# Designing a minibinder for phosphopantetheine adenylyltransferase

A tryptophan on a helix, with greasy neighbours and an aspartate one turn away, marks this site on the target, phosphopantetheine adenylyltransferase from Treponema pallidum. All structures and binding effects here are computed, not measured.

Target: MKAIFAGSFDPPTFGHLDLVLRARSLFAEVHVLVAVNVQKRYLLSECERVDLMRQVLGDRPGVYVFPWRSLVVTYARDVGARVLVRGVRNATDFCQEFDLAWVHRALDAGLETVFLAAKPCYAALRSSMVREVASFGGDVSTFVPRVVARLLQEKFTQA

Starting binder: SMLEIVLNHPYLPDVGRKLQRVMEDNGLETVEEAIDYQNAEMDPDDDTMSELLASAREIVRQAQ

Here is the predicted structure of the unmutated complex.
Amino acid sequence: MKAIFAGSFDPPTFGHLDLVLRARSLFAEVHVLVAVNVQKRYLLSECERVDLMRQVLGDRPGVYVFPWRSLVVTYARDVGARVLVRGVRNATDFCQEFDLAWVHRALDAGLETVFLAAKPCYAALRSSMVREVASFGGDVSTFVPRVVARLLQEKFTQA
Amino acid sequence: SMLEIVLNHPYLPDVGRKLQRVMEDNGLETVEEAIDYQNAEMDPDDDTMSELLASAREIVRQAQ
């Protein structure tokens, strides 16, 4: 069974990696979709986010990383994916996720949303926090893999 | 109206009210303008809201 895990990954974090690997332990294929929204202002380019996710995940059988700029349900239909995996950190997350799950199902009745509880150590971990810490020259090595930390350091020392 | 389609959708009324407020506060005339405005203003990490807005756009498109 094919599952999708979608996000901006700006940057990828250990929280994202944990969820992808846990999803892969449950599903035969995990398609990691790097969301591309032309209206949003990302720190990292599309190519950088895709490349980082590929490096972090390595050559793992059944894990695929692609940029995607359309609806997640369209990708799911195109590849025959039946499952969308979402991480939940707290009850507030779940309120919006509940609505999104039903909206996705209204657009494609064949798509199920599966929720994975974030590890407690990653419950407060957000890419925005990582970007903010890095922007002040802080050490992000406990939040992101080394390749990600290195790129962030380069982004903020090239001013 | 296209805003009413979002407001009356069983899973999007909170999104609909948000878009209505954005239109009123910024003098925007269409739901699509409000979605673009909100995408430009939101935290790039808010992937859930991004997907809700994309879904609202598709639901409006399908109603035409």
């Amino acid at each position: 069974m094919k599952a999708i895990f979608a996000g901006s990954f700006d940057p990828p974090t250990f929280g994202h990696l944990d969820l992808v690997l846990r999803a892969r332990s449950l599903f035969a294929e995990v398609h990691v979709l790097v969301a591309v929204n032309v209206q949003k202002r990302y720190l990292l380019s599309e190519c950088e986010r895709v490349d980082l996710m590929r490096q972090v995940l390595g050559d793992r059988p059944g894990v695929y990383v692609f940029p995607w700029r359309s609806l997640v349900v369209t990708y799911a239909r195109d590849v025959g994916a039946r499952v969308l995996v979402r991480g939940v950190r707290n009850a507030t997350d779940f309120c919006q996720e509940f609505d999104l799950a039903w909206v996705h199902r209204a657009l494609d009745a064949g798509l199920e949303t599966v929720f994975l509880a974030a590890k407690p150590c990653y419950a407060a971990l957000r890419s925005s926090m990582v970007r903010e810490v890095a922007s002040f020259g802080g050490d992000v090595s406990t939040f992101v893999p080394r390749v990600v930390a290195r790129l962030l350091q380069e982004k903020f020392t090239q001013a | 109206s296209m805003l009413e389609i979002v407001l009356n959708h069983p899973y999007l009324p909170d999104v609909g009210r948000k878009l209505q407020r954005v239109m009123e506060d910024n003098g925007l005339e269409t739901v699509e303008e409000a979605i673009d405005y909100q995408n430009a203003e939101m935290d790039p990490d808010d992937d859930t809201m991004s997907e809700l807005l994309a879904s609202a756009r598709e639901i409006v498109r399908q109603a035409q």

That tryptophan is the target's W102. The binder's Y11 and L12 meet this end of the helix, while its own fourth helix runs past target L100. Edited positions are always the binder's. Each mutant is built from and compared with the best design so far, called the reference.

## Mutant 1

Problem: Say whether Y to D at position 11 raises predicted binding.

Solution: It doesn't; it lowers it. This loop tyrosine rests against target W102, V103 and A106. Aspartate offers a charge instead of a ring, probably a poor match for that greasy patch, and the binder cannot be placed reliably.

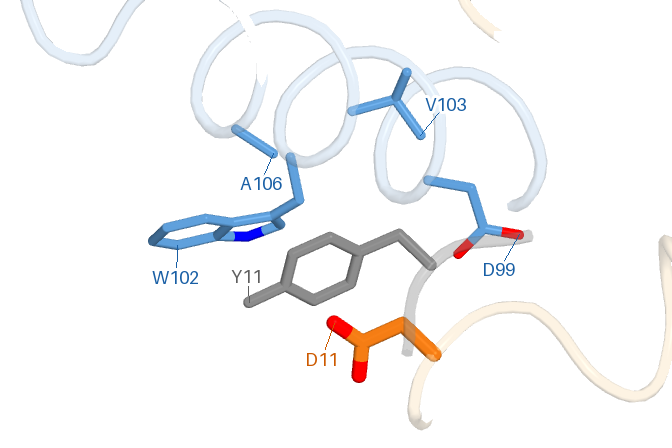
Y to D at position 11, overlaid on the earlier pose near target W102, V103 and A106, with the old side chain gray, the new orange and target residues blue. Here and below, any dashes link polar atoms that lie close in one sampled model; the text follows the consensus of the predictions, so the two can differ.

## Mutant 2

Problem: Describe the predicted binding consequence of Y to K at position 11.

Solution: A steep decline. Again the pose is uncertain. Both charges fail, suggesting that the lost ring matters more than the sign.

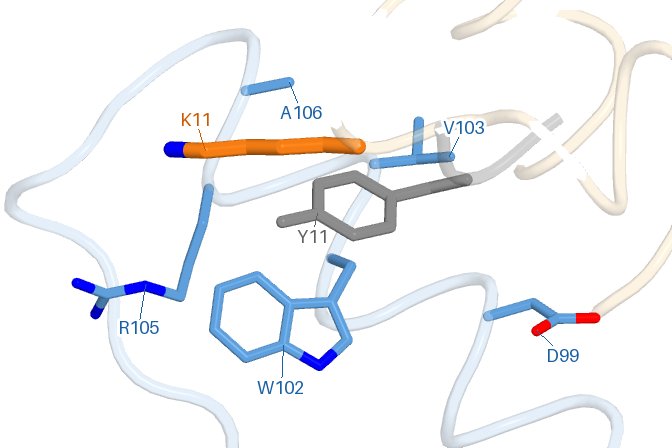
Y to K at position 11, with target W102, V103 and A106.

## Mutant 3

Problem: Is L to F at position 52 predicted to tighten the binder's hold?

Solution: Seemingly yes. In helix 4, leucine reaches only target L100; the broader phenylalanine also covers D99 and V103, which likely explains the gain. Binder H9, Y11 and L12 add contacts, while D36 and N39 lose some and D14 no longer sits against target D99. This becomes the reference.

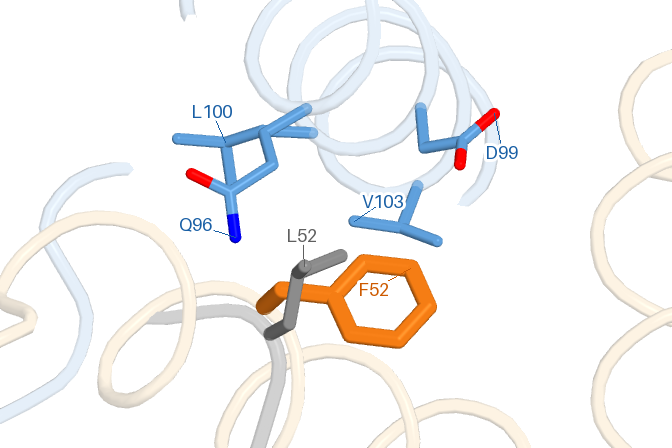
L to F at position 52, with target D99, L100 and V103.

## Mutant 4

Problem: Up, down or flat: how does K to E at position 18 affect predicted binding?

Solution: Far down. In the reference, this helix 2 lysine forms a salt bridge with target D99. Glutamate, presumably repelled, makes no lasting contact. The pose shifts, and binder H9 and Y11 leave target A106.

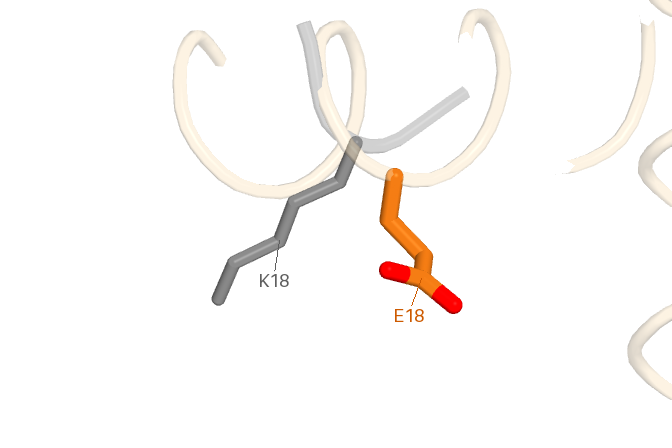
K to E at position 18, with the old binder overlaid on the new pose and no target residue near enough to draw.

## Mutant 5

Problem: Say whether Y to W at position 11, M to L at 49 and I to L at 59 together raise predicted binding.

Solution: They don't; they lower it sharply. Originally Y11 meets target W102, R105 and A106, M49 grazes Q96, and I59 touches V103, A106 and L107. The edits keep similar chemistry, yet no dependable pose remains, and none can be blamed individually.

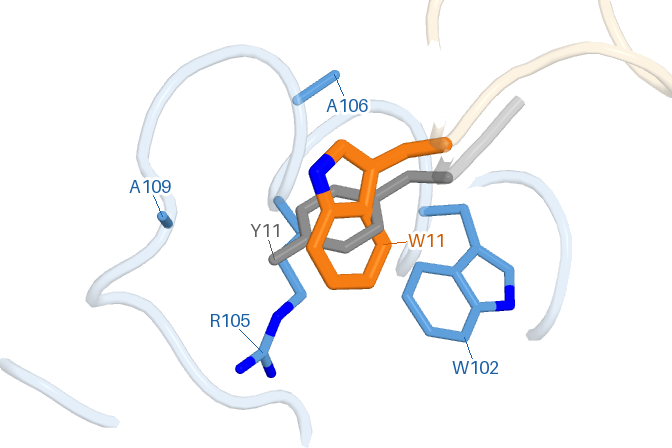
Y to W at position 11, with target W102, R105 and A106.

## Mutant 6

Problem: Describe the predicted binding consequence of Y to E at position 11.

Solution: A large decline. Glutamate still touches target W102 but gives up R105 and A106. Binder D45 gains hydrogen bonds to target S128, but these apparently cannot replace the ring's coverage.

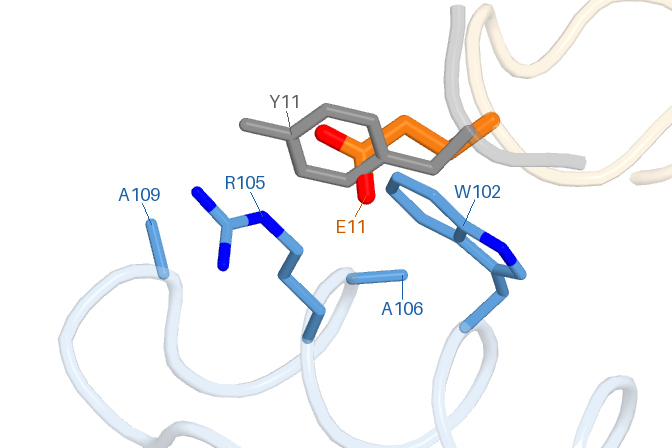
Y to E at position 11, with target W102, R105 and A106.

## Mutant 7

Problem: With L to I at position 12, E to Q at 51 and E to M at 58, is a tighter hold predicted?

Solution: Seemingly not; the grip loosens greatly, and the pose is uncertain. In the reference, L12 meets target W102, V103 and A106, E51 hydrogen-bonds to H104 and the V72 backbone, and E58 lies against L71 and L107. Altered shape or lost charge could be responsible.

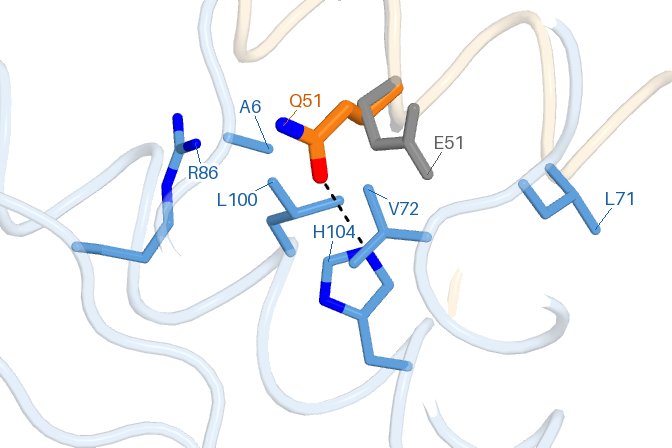
E to Q at position 51, with target V72, L100 and H104.

## Mutant 8

Problem: Up, down or flat: how does D to R at position 14 affect predicted binding?

Solution: Up. The helix 2 aspartate has no stable partner. Arginine lies against target F98 and forms a salt bridge with D99, so its length and positive charge both seem useful. This becomes the reference.

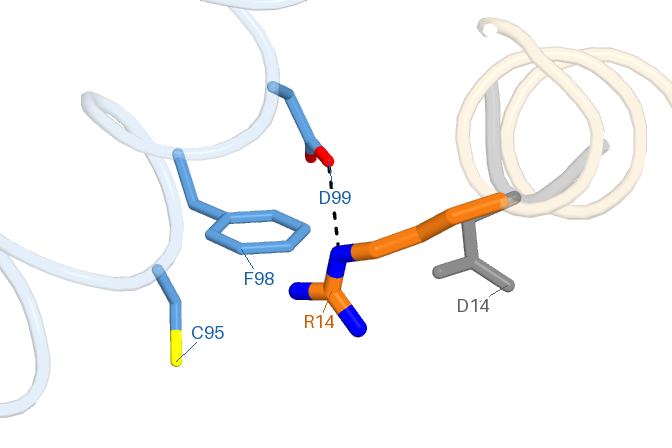
D to R at position 14, with target F98 and D99.

## Mutant 9

Problem: Say whether Y to G at position 11, D to Y at 45 and F to I at 52 together raise predicted binding.

Solution: They don't; they lower it greatly. Glycine only brushes target W102, and isoleucine misses V103. Tyrosine at 45 touches target R41 and R131 but cannot keep aspartate's salt bridge to R131. Any of these losses could contribute.

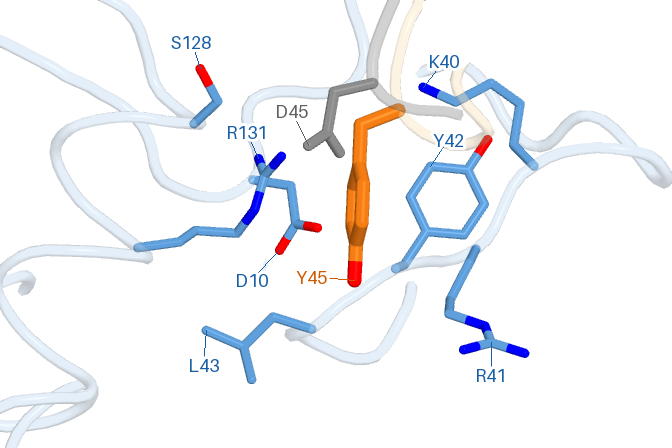
D to Y at position 45, with target R41, S128 and R131.

## Mutant 10

Problem: Describe the predicted binding consequence of I to N at position 59.

Solution: A severe decline. This helix 4 isoleucine nestles against target V103, A106 and L107. Those side chains offer a polar amide no hydrogen bonds, which may be why no reliable pose emerges.

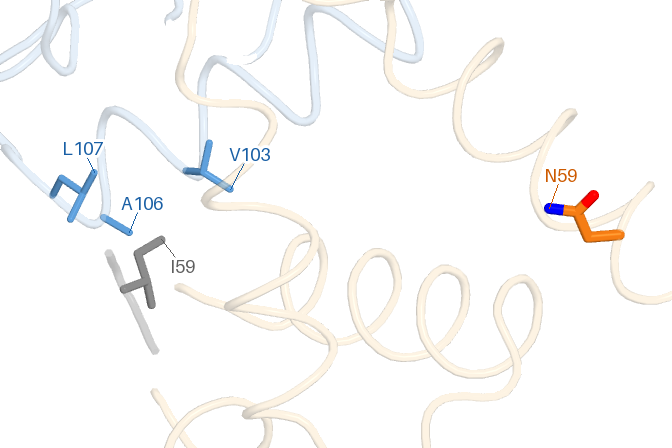
I to N at position 59, overlaid on the earlier pose near target V103, A106 and L107.

## Mutant 11

Problem: With L to P at position 12, P to R at 44 and F to Y at 52, is a tighter hold predicted?

Solution: Seemingly not; the grip is far looser and the placement uncertain. In the reference, L12 and F52 flank target V103, and P44's backbone hydrogen-bonds to target K40. The proline changes could reshape the loops, or the added hydroxyl could fit badly; these effects cannot be separated.

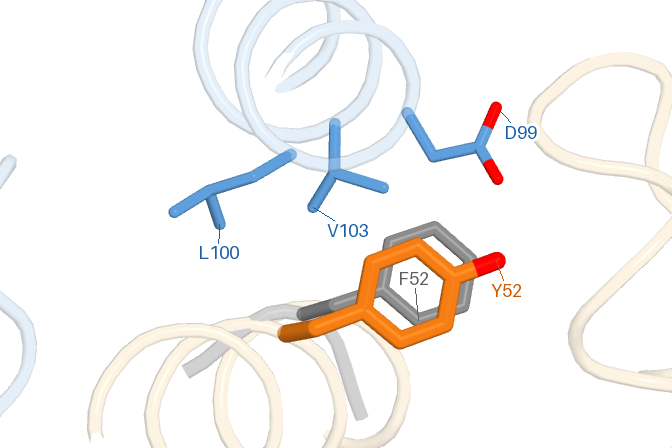
F to Y at position 52, with target D99, L100 and V103.

## Mutant 12

Problem: Up, down or flat: how does F to D at position 52 affect predicted binding?

Solution: Sharply down. The binder has no trustworthy pose. Aspartate probably suffers twice, removing the ring from target L100 and V103 and bringing negative charge near D99.

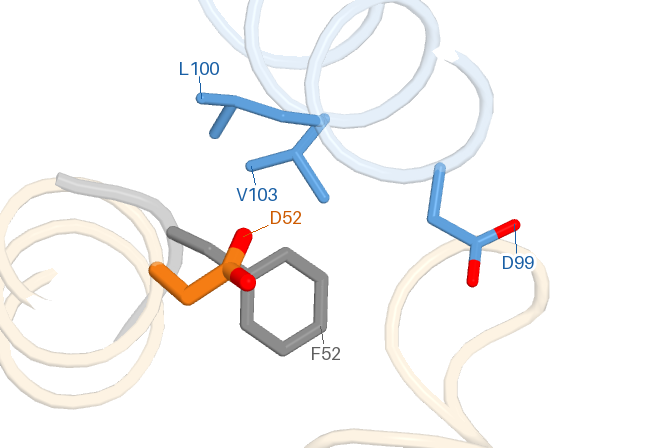
F to D at position 52, with target D99, L100 and V103.

## Mutant 13

Problem: Say whether A to R at position 40, D to N at 46 and I to F at 59 together raise predicted binding.

Solution: They do. Position 40, in helix 3, makes no consistent contact either way. Loop residue 46 goes from grazing target Q96 to hydrogen-bonding with it. Phenylalanine keeps target A106 but loses V103 and L107. The new bond may help, but no edit is tested alone. All three enter the reference.

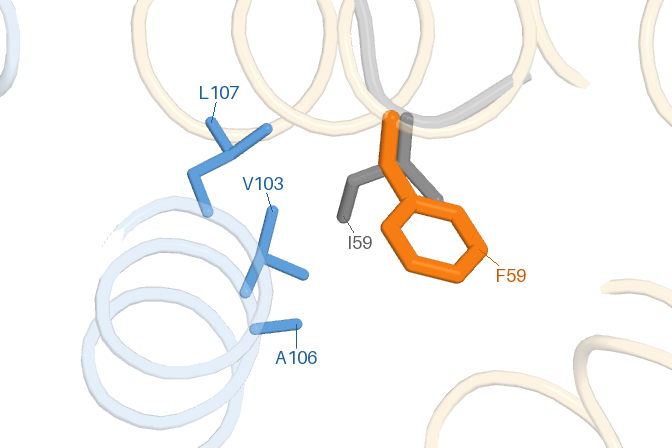
I to F at position 59, with target V103, A106 and L107.

## Mutant 14

Problem: Describe the predicted binding consequence of Q to E at position 62.

Solution: Essentially none. Near the binder's end, glutamine skims target L107, and glutamate skims L107 and R77. Such marginal contact probably leaves the charge little to do. The reference keeps glutamine.

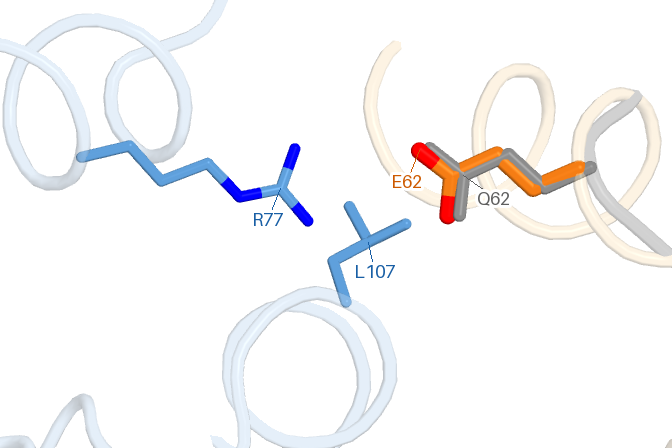
Q to E at position 62, with target R77 and L107.

## Mutant 15

Problem: Is F to M at position 52 predicted to tighten the binder's hold?

Solution: Seemingly not; its grip loosens a great deal. Methionine keeps target L100 and V103 but loses D99, and binder L12 leaves target W102. Greasiness alone appears insufficient: phenylalanine's broad, rigid ring outperforms both methionine and leucine.

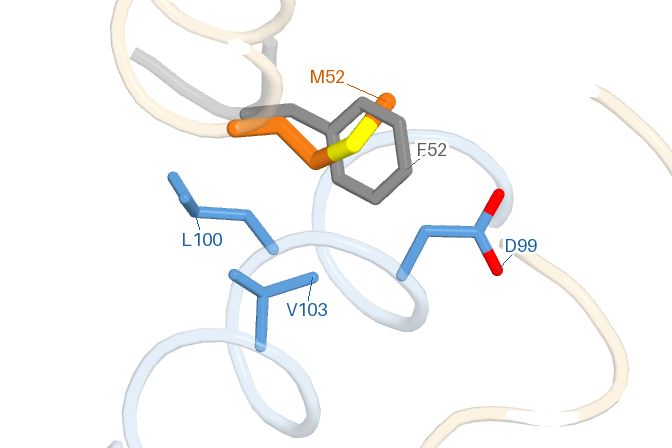
F to M at position 52, with target D99, L100 and V103.

## Mutant 16

Problem: Up, down or flat: how does F to P at position 59 affect predicted binding?

Solution: Far down. The ring that touches target A106 is gone, and the pose is unreliable. Proline lacks a backbone NH, so it may also disrupt helix 4.

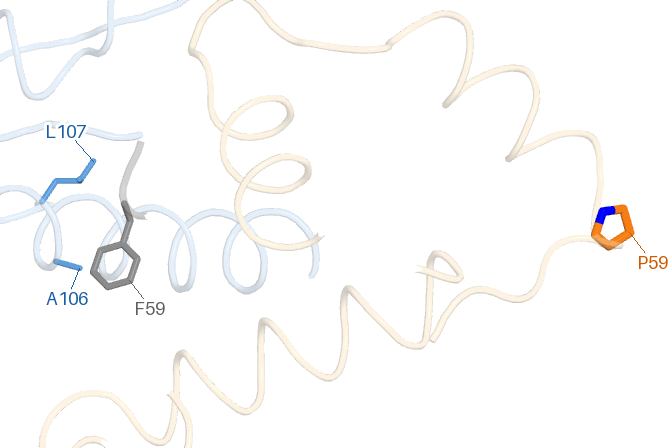
F to P at position 59, overlaid on the earlier pose near target A106 and L107.

## Mutant 17

Problem: Say whether Y to T at position 11, D to Q at 45 and S to N at 55 together raise predicted binding.

Solution: They don't; they lower it steeply. Threonine hydrogen-bonds to the target's W102 backbone but misses R105 and A106. Glutamine reduces the salt bridge with target R131 to a hydrogen bond. Asparagine presses on target V103 and L107, which serine only brushes, and binder E51 trades target V72 for R86 and H104. The losses seem to outweigh the additions, though no single cause is isolated.

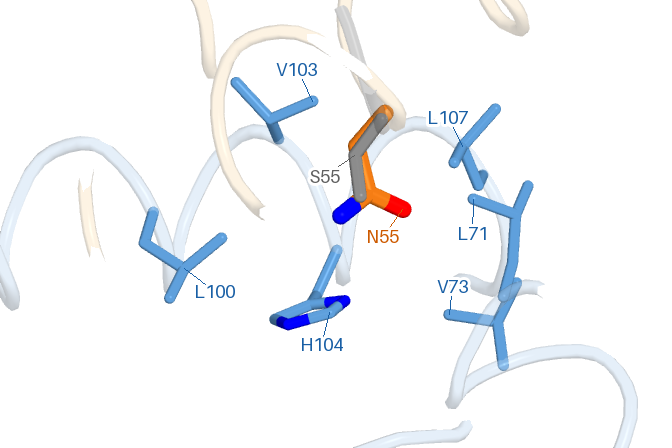
S to N at position 55, with target V103, H104 and L107.

## Mutant 18

Problem: Describe the predicted binding consequence of A to Y at position 56.

Solution: A decline. Both residues only graze target V103 from helix 4, so the bulk adds no evident contact. Binder K18 stops lying against target D99, perhaps through crowding.

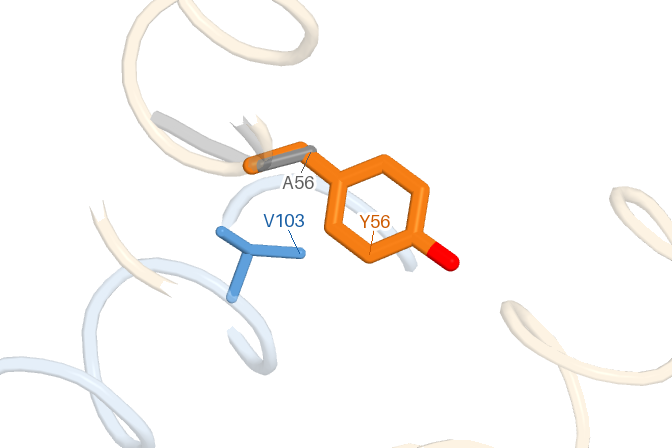
A to Y at position 56, with target V103.

## Mutant 19

Problem: Is H to L at position 9 predicted to tighten the binder's hold?

Solution: Seemingly not; its grip loosens markedly. The loop histidine touches target A106, whereas leucine makes no lasting contact. That small loss does not fully explain so large a drop.

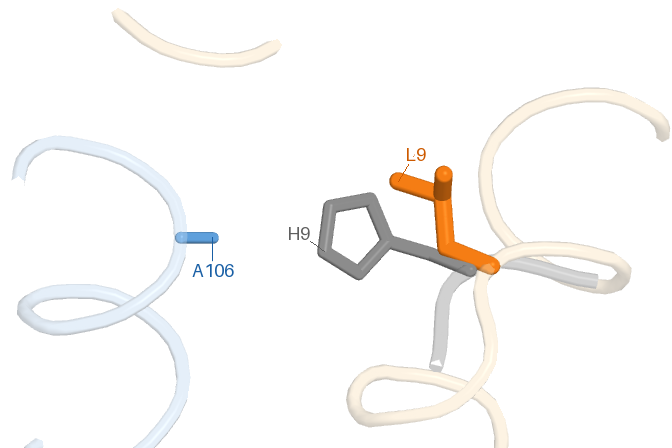
H to L at position 9, with target A106.

## What the target wants

Mutant 13 is the best design, predicted to bind far better than the start, with a confidently modelled interface. It carries D to R at position 14, A to R at 40, D to N at 46, L to F at 52 and I to F at 59.

Final binder: SMLEIVLNHPYLPRVGRKLQRVMEDNGLETVEEAIDYQNREMDPDNDTMSEFLASAREFVRQAQ

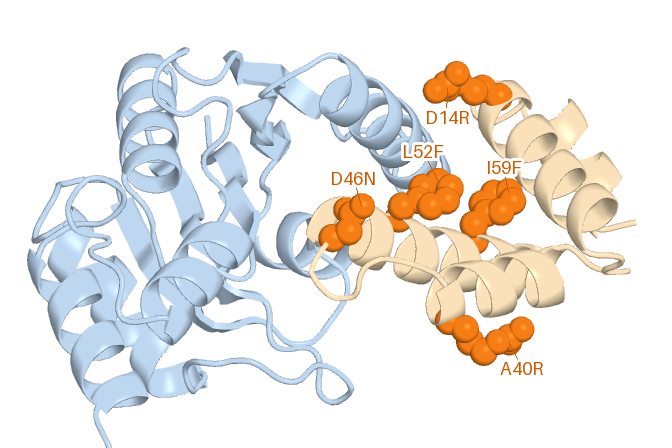
The final complex, with target pale blue, binder pale orange and side chains that differ from the start as orange spheres.

The predictions favor covering the target's helix from L100 to A106 with phenylalanine at binder position 52, tyrosine at 11 and a hydrophobic residue at 59, supported by H9 and L12. They also favor positive side chains at binder positions 14 and 18, facing target D99.

The modelled interface also has a polar network: binder D45 pairs with target R131, N46 with Q96, D47 with S8 and K40, T48 with R86 and E97, and E51 with the V72 backbone. None of these is tested alone.

The predictions argue against charge at binder position 11, leucine at 9, acid at 14 or 18, replacing the ring at 52, tyrosine at 56, and asparagine or proline at 59.